# A nanobody against a short chain dehydrogenase

How does a binder cover a surface where nonpolar side chains lie among hydroxyls, amides and carboxylates? Burying the first kind is generally favorable, while burying the others costs them their water unless a new partner takes its place. That is the problem at this site, a patch of helix, strand and loop on a short chain dehydrogenase from Pseudomonadota.

Target sequence: MNHSFSSKVAIVTGGGSGIGKEVAARLVEAGAKVVISGRDEAKLHQAAADIDPSGAHVRYHAGDIAKPATATALVERATQDFGGVDILINNAGVFRGGFKPKCNGG

Starting nanobody: QVQLQESGGGLVQPGGSLRLSCAASGDVGSILEMGWYRQSPGKQRELVATILKSGRTKHVYSVKGRFTISRENAKNAWYLQMNSLKPEDTGVYYCHAITEALVISWGQGTQVTVSS

A model of the two together, with the target as the first chain:
Amino acid sequence: MNHSFSSKVAIVTGGGSGIGKEVAARLVEAGAKVVISGRDEAKLHQAAADIDPSGAHVRYHAGDIAKPATATALVERATQDFGGVDILINNAGVFRGGFKPKCNGG
Amino acid sequence: QVQLQESGGGLVQPGGSLRLSCAASGDVGSILEMGWYRQSPGKQRELVATILKSGRTKHVYSVKGRFTISRENAKNAWYLQMNSLKPEDTGVYYCHAITEALVISWGQGTQVTVSS
Repeated sequence: MNHSFSSKVAIVTGGGSGIGKEVAARLVEAGAKVVISGRDEAKLHQAAADIDPSGAHVRYHAGDIAKPATATALVERATQDFGGVDILINNAGVFRGGFKPKCNGG
Repeated sequence: QVQLQESGGGLVQPGGSLRLSCAASGDVGSILEMGWYRQSPGKQRELVATILKSGRTKHVYSVKGRFTISRENAKNAWYLQMNSLKPEDTGVYYCHAITEALVISWGQGTQVTVSS
């Protein structure tokens, strides 16, 4: 497997299912460490186990990404457990009070 | 919406010290984490140190004990004190910030050269 993302740390919002889970899985296969976010803790727990059964390359945090406390927790988890944040993938599809590159016109 | 400006780089002999400064402007209240990355010749940009909004810090192993990240909230500024500098610390140093919107902002970089 290609390890082009070795030593990189990513946060993937909406990573408990669907496209976000797939993106997280591909990043881990490429050597990255990933923190996944979503509202459903049970889905996140299962997704983390599916992506990396060893538990060495995936963490998760359940919460509403529109709330600043969720963003704080994600950044803290990534920094404390994996040493930083290099990649941010916003897959949650929400831009109110937060992040959405497609909607930022500028 | 956060702009970052580094200063304090320069040429120094091995064993010397430098203090890098990063000044933030714009939506500075949204900053969750500030850090320093560096890019040495021929290498990818790598993390050096971070400081969280809580004040908690982390330094990569290769600089632990020699570099210290700190912040001055009243000035919206963060610093990297670099002691016992080695030639392998040579590179362009970038400050960065992560905001509540999960957006990374970068400074333009400041050159640090450690050479006899």

All structures and binding outcomes here are computed, not measured. Numbering runs sequentially along each chain and follows no antibody scheme. Every replacement is in the binder, and each mutant is compared with the working design, the best so far. At first that is the starting nanobody, which has no reliably predicted placement on the target.

## The binder's CDR loops

The first mutant changes Ile98 to Phe in CDR3, and the predicted verdict is detrimental. A branched aliphatic side chain gives way to a larger, flat ring. Neither version settles into a dependable complex, so no contacts explain the difference.

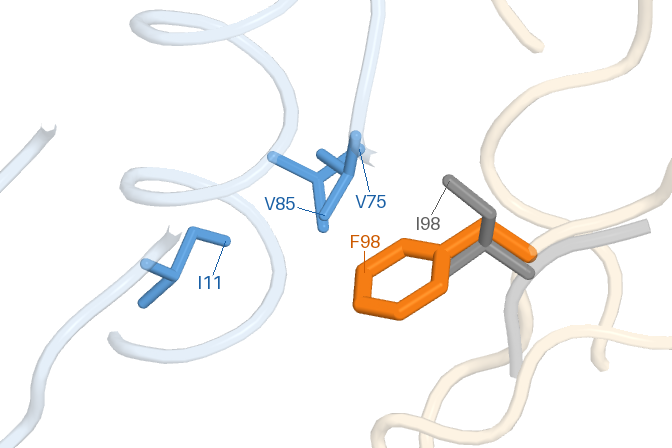
Ile98 to Phe near target Ile11, Val75 and Val85, with the old side chain gray, the new one orange and target residues blue. In every panel, a dashed line is a polar contact in that particular model; the text counts only contacts that most of the models share.

With Lys58 to Asn in CDR2 and Val103 to Ile in CDR3, the mutant is expected to bind less strongly than the working design. One replacement removes a charge and shortens the side chain, and the other adds a carbon. Placement remains uncertain, and their effects cannot be separated.

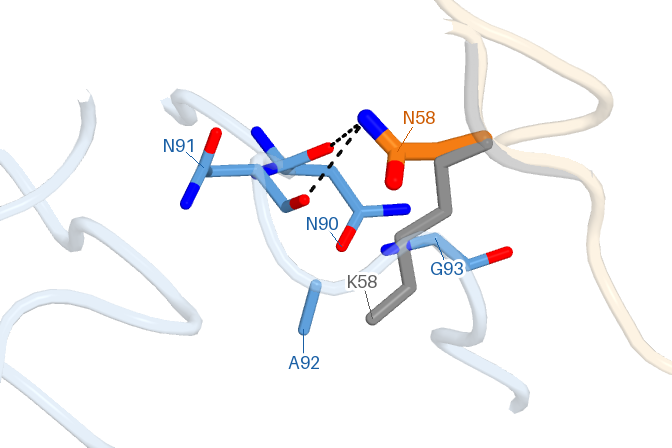
Lys58 to Asn near target Asn90, Asn91, Ala92 and Gly93, with the old binder laid onto the new pose.

Leu32 to Val in CDR1, together with Lys58 to Arg, Ala101 to Asn and Val103 to Ile, likely disfavors complex formation. These are mostly conservative replacements, and they bring no credible binding geometry that could account for the decline.

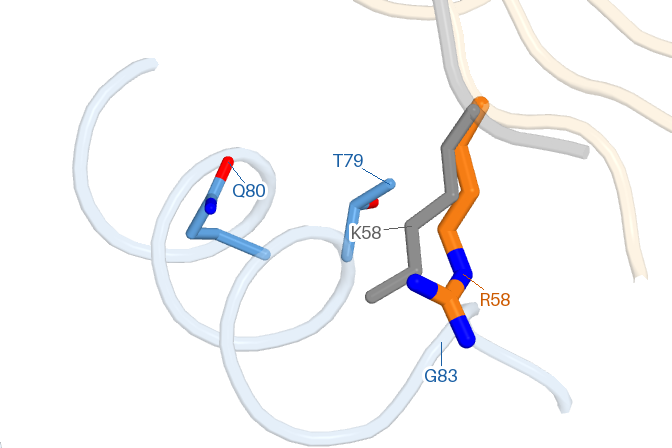
Lys58 to Arg, shown with target Thr79, Gln80 and Gly83.

For Leu52 to Phe in CDR2, the computed verdict is strongly beneficial. A defined complex appears, with the ring resting against Val75, Glu76 and Thr79 of a target helix. A broad, rigid ring plausibly covers the valine, the threonine methyl and the glutamate's methylenes better than leucine can. This replacement acts alone, so the gain belongs to it, and Phe52 enters the working design.

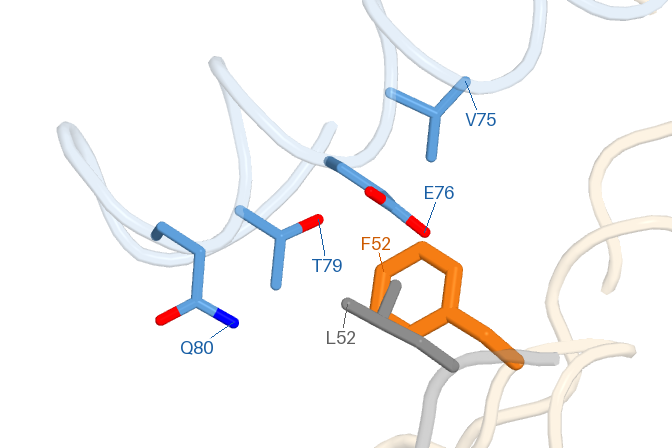
Leu52 to Phe, shown with target Val75, Glu76, Thr79 and Gln80.

## The target's helix and neighboring strands

The mutant combining Leu32 to Gln, Lys58 to Trp, Ala101 to Glu and Leu102 to Arg is predicted to bind far less strongly. In the working design, Leu32 lies against target Ala71, Thr72 and Val75, Lys58 meets target Thr79, and Ala101 grazes target Asn90. Binder Leu102 nestles among target Ile65, Ala71 and Leu88, while its backbone hydrogen-bonds to Asn90. The mutant has no reliable placement. Putting polar or charged groups where two leucines meet nonpolar surface is a plausible cause, though none of the four replacements is isolated.

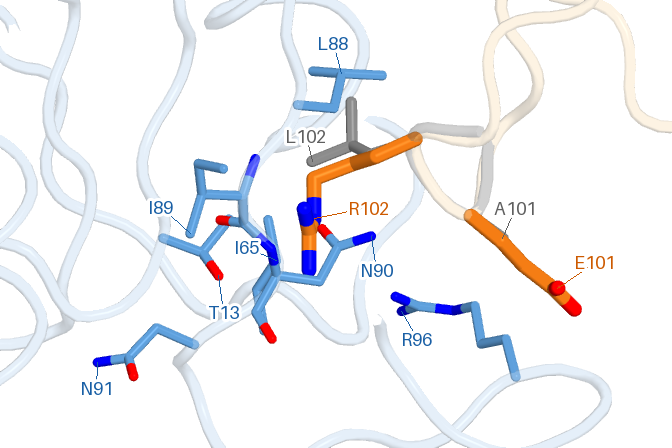
Leu102 to Arg and Ala101 to Glu near target Ile65, Leu88, Asn90 and Arg96, with the mutant laid onto the earlier pose.

Ile104 to Leu in CDR3 likely leaves complex formation about unchanged. Isoleucine runs along target Val85, Asp86, Ile87 and Leu88, whereas leucine keeps only Asp86 and Leu88. The position seems tolerant of where its aliphatic side chain branches. The working design retains Ile104.

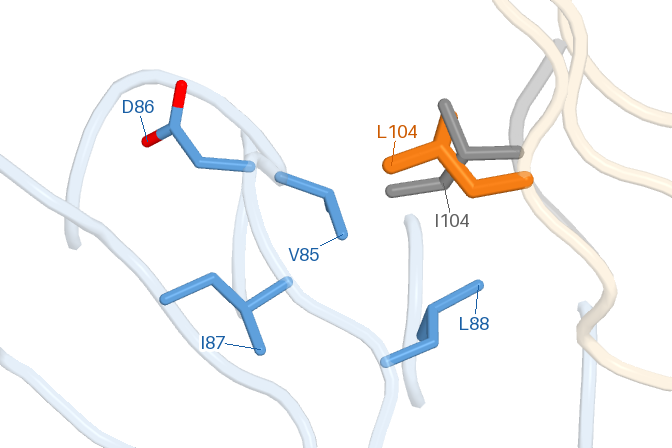
Ile104 to Leu beside target Val85, Asp86, Ile87 and Leu88.

Phe52 to Leu paired with Lys58 to Asn receives a strongly detrimental prediction. The ring on target Val75, Glu76 and Thr79 goes, as does the lysine against Thr79, and the complex becomes uncertain again. This fits the earlier result at position 52, although Asn58 may add to the loss.

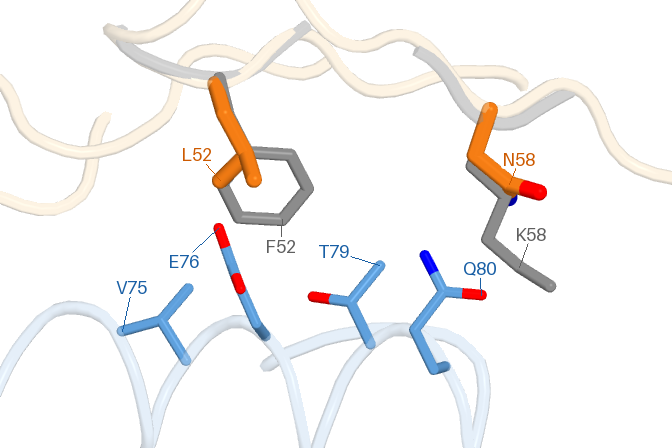
Phe52 to Leu and Lys58 to Asn near target Val75, Glu76, Thr79 and Gln80, with the mutant laid onto the earlier pose.

With only Lys58 to Gln, modelled binding is far weaker than in the working design. Lysine leans on target Thr79, and with glutamine no dependable complex forms, even though Phe52 is present. Lysine's long run of methylenes may supply a contact surface that the shorter amide lacks. The lost charge could also matter, but the lysine shows no salt bridge to the target.

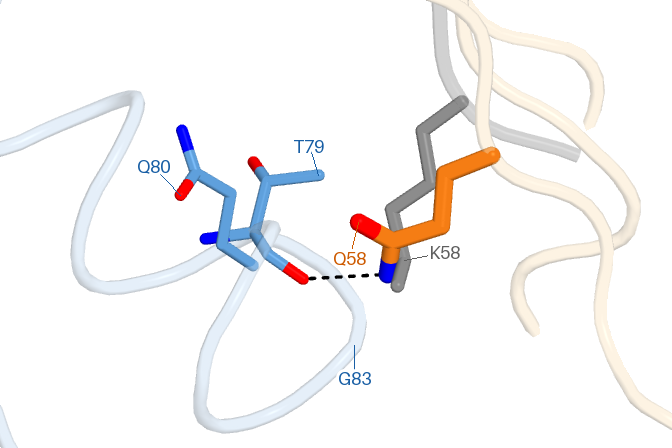
Lys58 to Gln, shown with target Thr79, Gln80 and Gly83.

Together, Phe52 to Ile, Arg56 to Pro, His96 to Leu and Leu102 to Phe likely disfavor complex formation by a wide margin. Beyond removing the ring at 52, they eliminate binder Arg56's salt bridge with target Glu76 and binder His96's hydrogen bond to the target Val85 backbone. They also bring a bulky ring to the space among target Ile65, Ala71 and Leu88. Any of these could explain why the binder no longer finds a clear position.

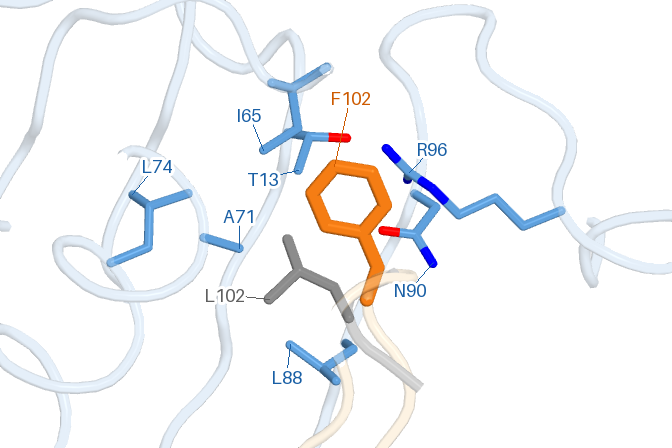
Leu102 to Phe near target Ile65, Ala71, Leu88 and Asn90, with the mutant laid onto the earlier pose.

## CDR1 and CDR3 around the target's Val75 and Leu88

For Leu32 to Phe, Glu33 to Ser, Ile98 to Leu and Glu100 to Phe, the computed verdict is strongly detrimental. Binder Leu32, Glu33 and Ile98 all converge on target Val75, with Ile98 also reaching target Val85, while binder Glu100 rests on target Pro68. The mutant cannot be placed with confidence. Reshaping three side chains around one valine may spoil their combined fit.

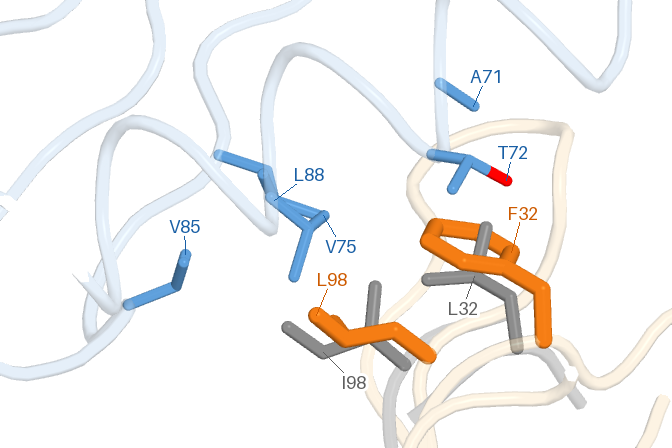
Leu32 to Phe and Ile98 to Leu, shown with target Ala71, Thr72, Val75, Val85 and Leu88.

The single mutant Leu32 to Trp is expected to bind much less strongly. Leucine sits against target Ala71, Thr72 and Val75, and with the indole the defined complex disappears. Both side chains are largely hydrophobic, so size or shape is the likelier problem. A ring that suits one stretch of a helix need not suit the next.

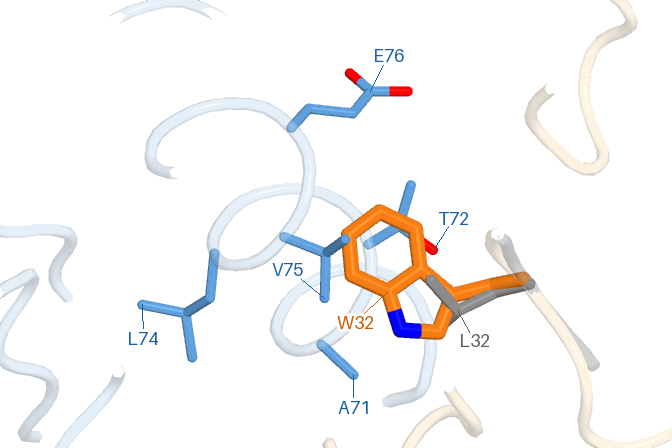
Leu32 to Trp near target Ala71, Thr72 and Val75, with the mutant laid onto the earlier pose.

Ala101 to Gln with Ile104 to Leu likely favors complex formation. Alanine's marginal contact with target Asn90 gives way to a glutamine with no consistent partner. Binder Leu104 keeps only target Leu88, and Phe52 loses target Thr79, so the contacts do not explain the gain. Since Leu104 alone makes little difference, Gln101 probably contributes, by itself or in combination. Both are carried into the working design.

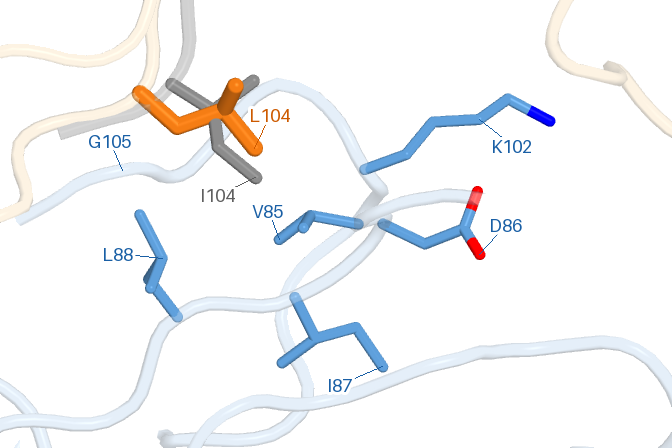
Ile104 to Leu, shown with target Val85, Asp86, Ile87 and Leu88.

Leu102 to Glu draws a strongly detrimental prediction. Leucine at this stage contacts target Ala71 and Leu88, and the glutamate mutant has no trustworthy placement. A carboxylate here would presumably give up its water for neighbors that cannot compensate its charge. This single replacement supports a nonpolar side chain at 102.

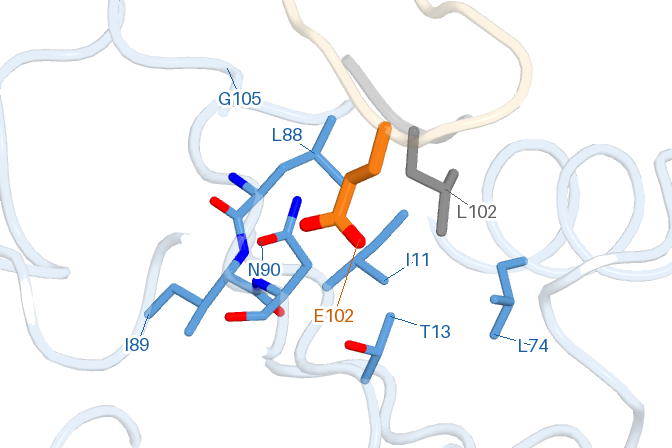
Leu102 to Glu near target Ile11, Leu74, Leu88 and Asn90, with the mutant laid onto the earlier pose.

With Glu33 to Ile, Phe52 to Asn, Ile98 to Lys and Leu102 to Val, predicted binding is far weaker. The first three original residues all touch target Val75, and Ile98 also spans target Val85 and Leu88. The mutant brings a charge to that nonpolar patch, removes the ring and shortens the side chain facing target Ala71 and Leu88. No clear complex survives, and the cost cannot be divided among the replacements.

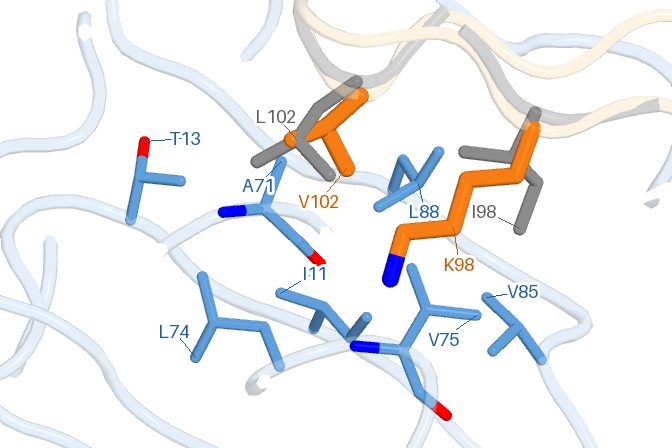
Leu102 to Val and Ile98 to Lys near target Ala71, Val75, Val85 and Leu88, with the mutant laid onto the earlier pose.

Phe52 to Val, Arg56 to Ser, Leu102 to Val and Leu104 to Gln together likely disfavor complex formation considerably. The binder moves to a different pose. Val52 only brushes target Ser7, and Ser56 has no lasting contact in place of the salt bridge to target Glu76. Val102 now meets target Ser4 and Ala30, while Gln104 hydrogen-bonds to the target Val28 backbone. These contacts apparently make up poorly for the lost hold on target Val75 and Leu88.

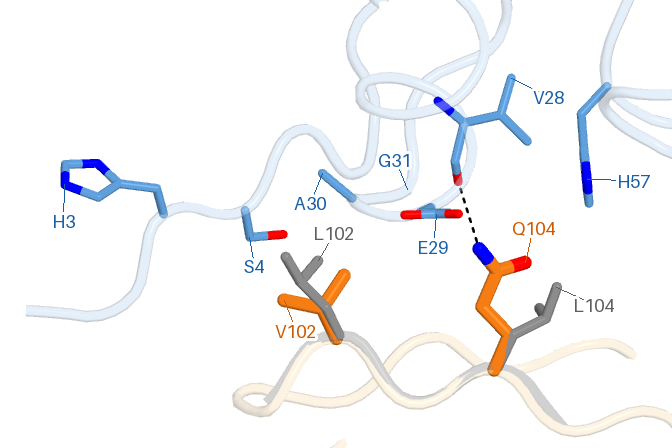
Leu102 to Val and Leu104 to Gln near target Ser4, Val28 and Ala30, with the old binder laid onto the new pose.

## The target's Thr79 and the helix–strand cleft

For Glu33 to Gln, Thr50 to Ser, Lys58 to Tyr and Leu102 to Met, the computed verdict is beneficial. Gln33 keeps the contact with target Val75 and adds a hydrogen bond to target Thr79. Tyr58 takes over lysine's contact with that threonine, and Ser50 only skims it, as Thr50 does. Met102 extends leucine's contacts with target Ala71 and Leu88 to Ile11, Ile65 and Val75, and the backbone hydrogen bond to target Asn90 returns. Framework Leu47 also gains target Gly84.

Methionine's flexible, unbranched chain may follow the cleft better, and tyrosine's ring may supply the surface that glutamine lacks at 58. No replacement can take sole credit, and all four join the working design.

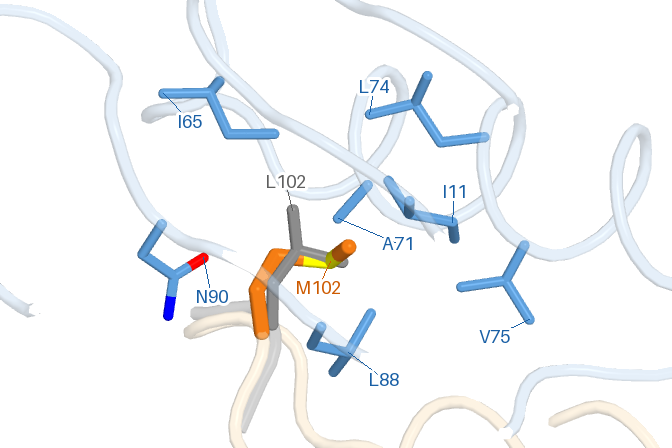
Leu102 to Met among target Ile11, Ile65, Ala71, Val75, Leu88 and Asn90.

The mutant with Gly29 to Ser, Phe52 to Leu, Tyr58 to Asn and Met102 to Leu is predicted to bind far less strongly. Position 29 has no consistent target contact either way. Leu52 loses the ring's hold on target Val75 and Glu76, and Asn58 scarcely reaches target Thr79. Leu102 retains target Ile65, Ala71, Leu88 and the backbone bond to Asn90, but misses Ile11 and Val75. The decline probably reflects thinner coverage of both helix and cleft, and nothing is carried forward.

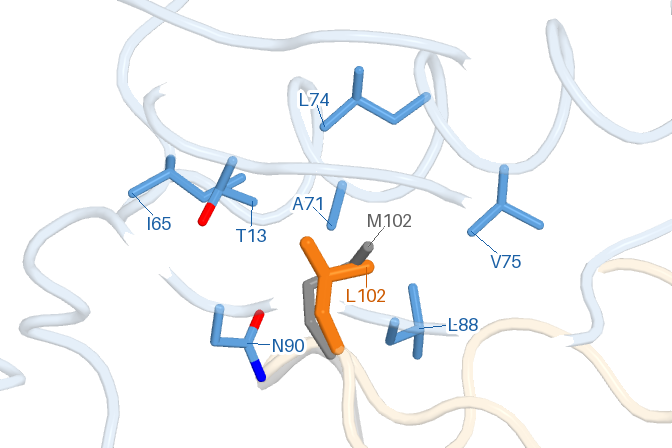
Met102 to Leu, shown with target Ile65, Ala71, Val75, Leu88 and Asn90.

## The whole interface

The best design carries Glu33 to Gln, Thr50 to Ser, Leu52 to Phe, Lys58 to Tyr, Ala101 to Gln, Leu102 to Met and Ile104 to Leu. Its interface is confidently modelled, and its predicted binding is far better than that of the starting nanobody.

Final sequence: QVQLQESGGGLVQPGGSLRLSCAASGDVGSILQMGWYRQSPGKQRELVASIFKSGRTYHVYSVKGRFTISRENAKNAWYLQMNSLKPEDTGVYYCHAITEQMVLSWGQGTQVTVSS

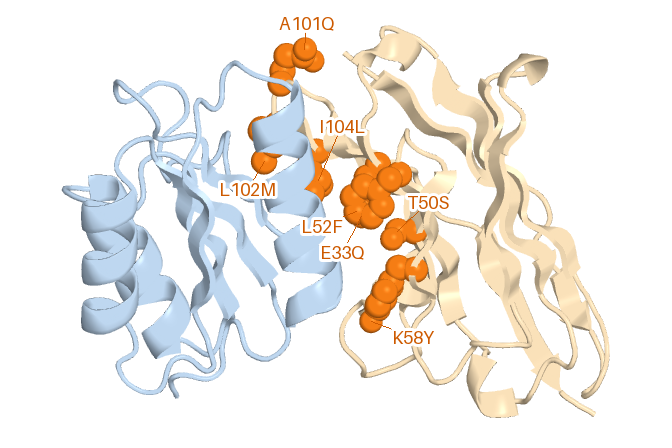
The final complex, with the target pale blue, the binder pale orange and side chains that differ from the start as orange spheres.

The predictions favor close nonpolar coverage of target Val75 and Leu88. On the helix, that means phenylalanine at binder position 52, leucine at 32, and a long or aromatic side chain such as lysine or tyrosine at 58 against target Thr79. CDR3 covers the neighboring surface with Ile98, a flexible nonpolar residue such as methionine at 102, and leucine or isoleucine at 104.

Hydrogen bonds surround this core, though their individual worth is untested. Binder Gln33 pairs with target Thr79, binder Tyr37 and His96 with the target Val85 backbone, and the Met102 backbone with target Asn90. Framework Gln44 bonds to target Ser6 and Ser7, and framework Trp106 to target Gly105.

The clearest things to avoid, each isolated by a single replacement, are leucine at 52, tryptophan at 32, glutamine at 58 and glutamate at 102. Grouped replacements also caution, less firmly, against other small residues at 52, asparagine at 58, and positive charge at 98 or 102.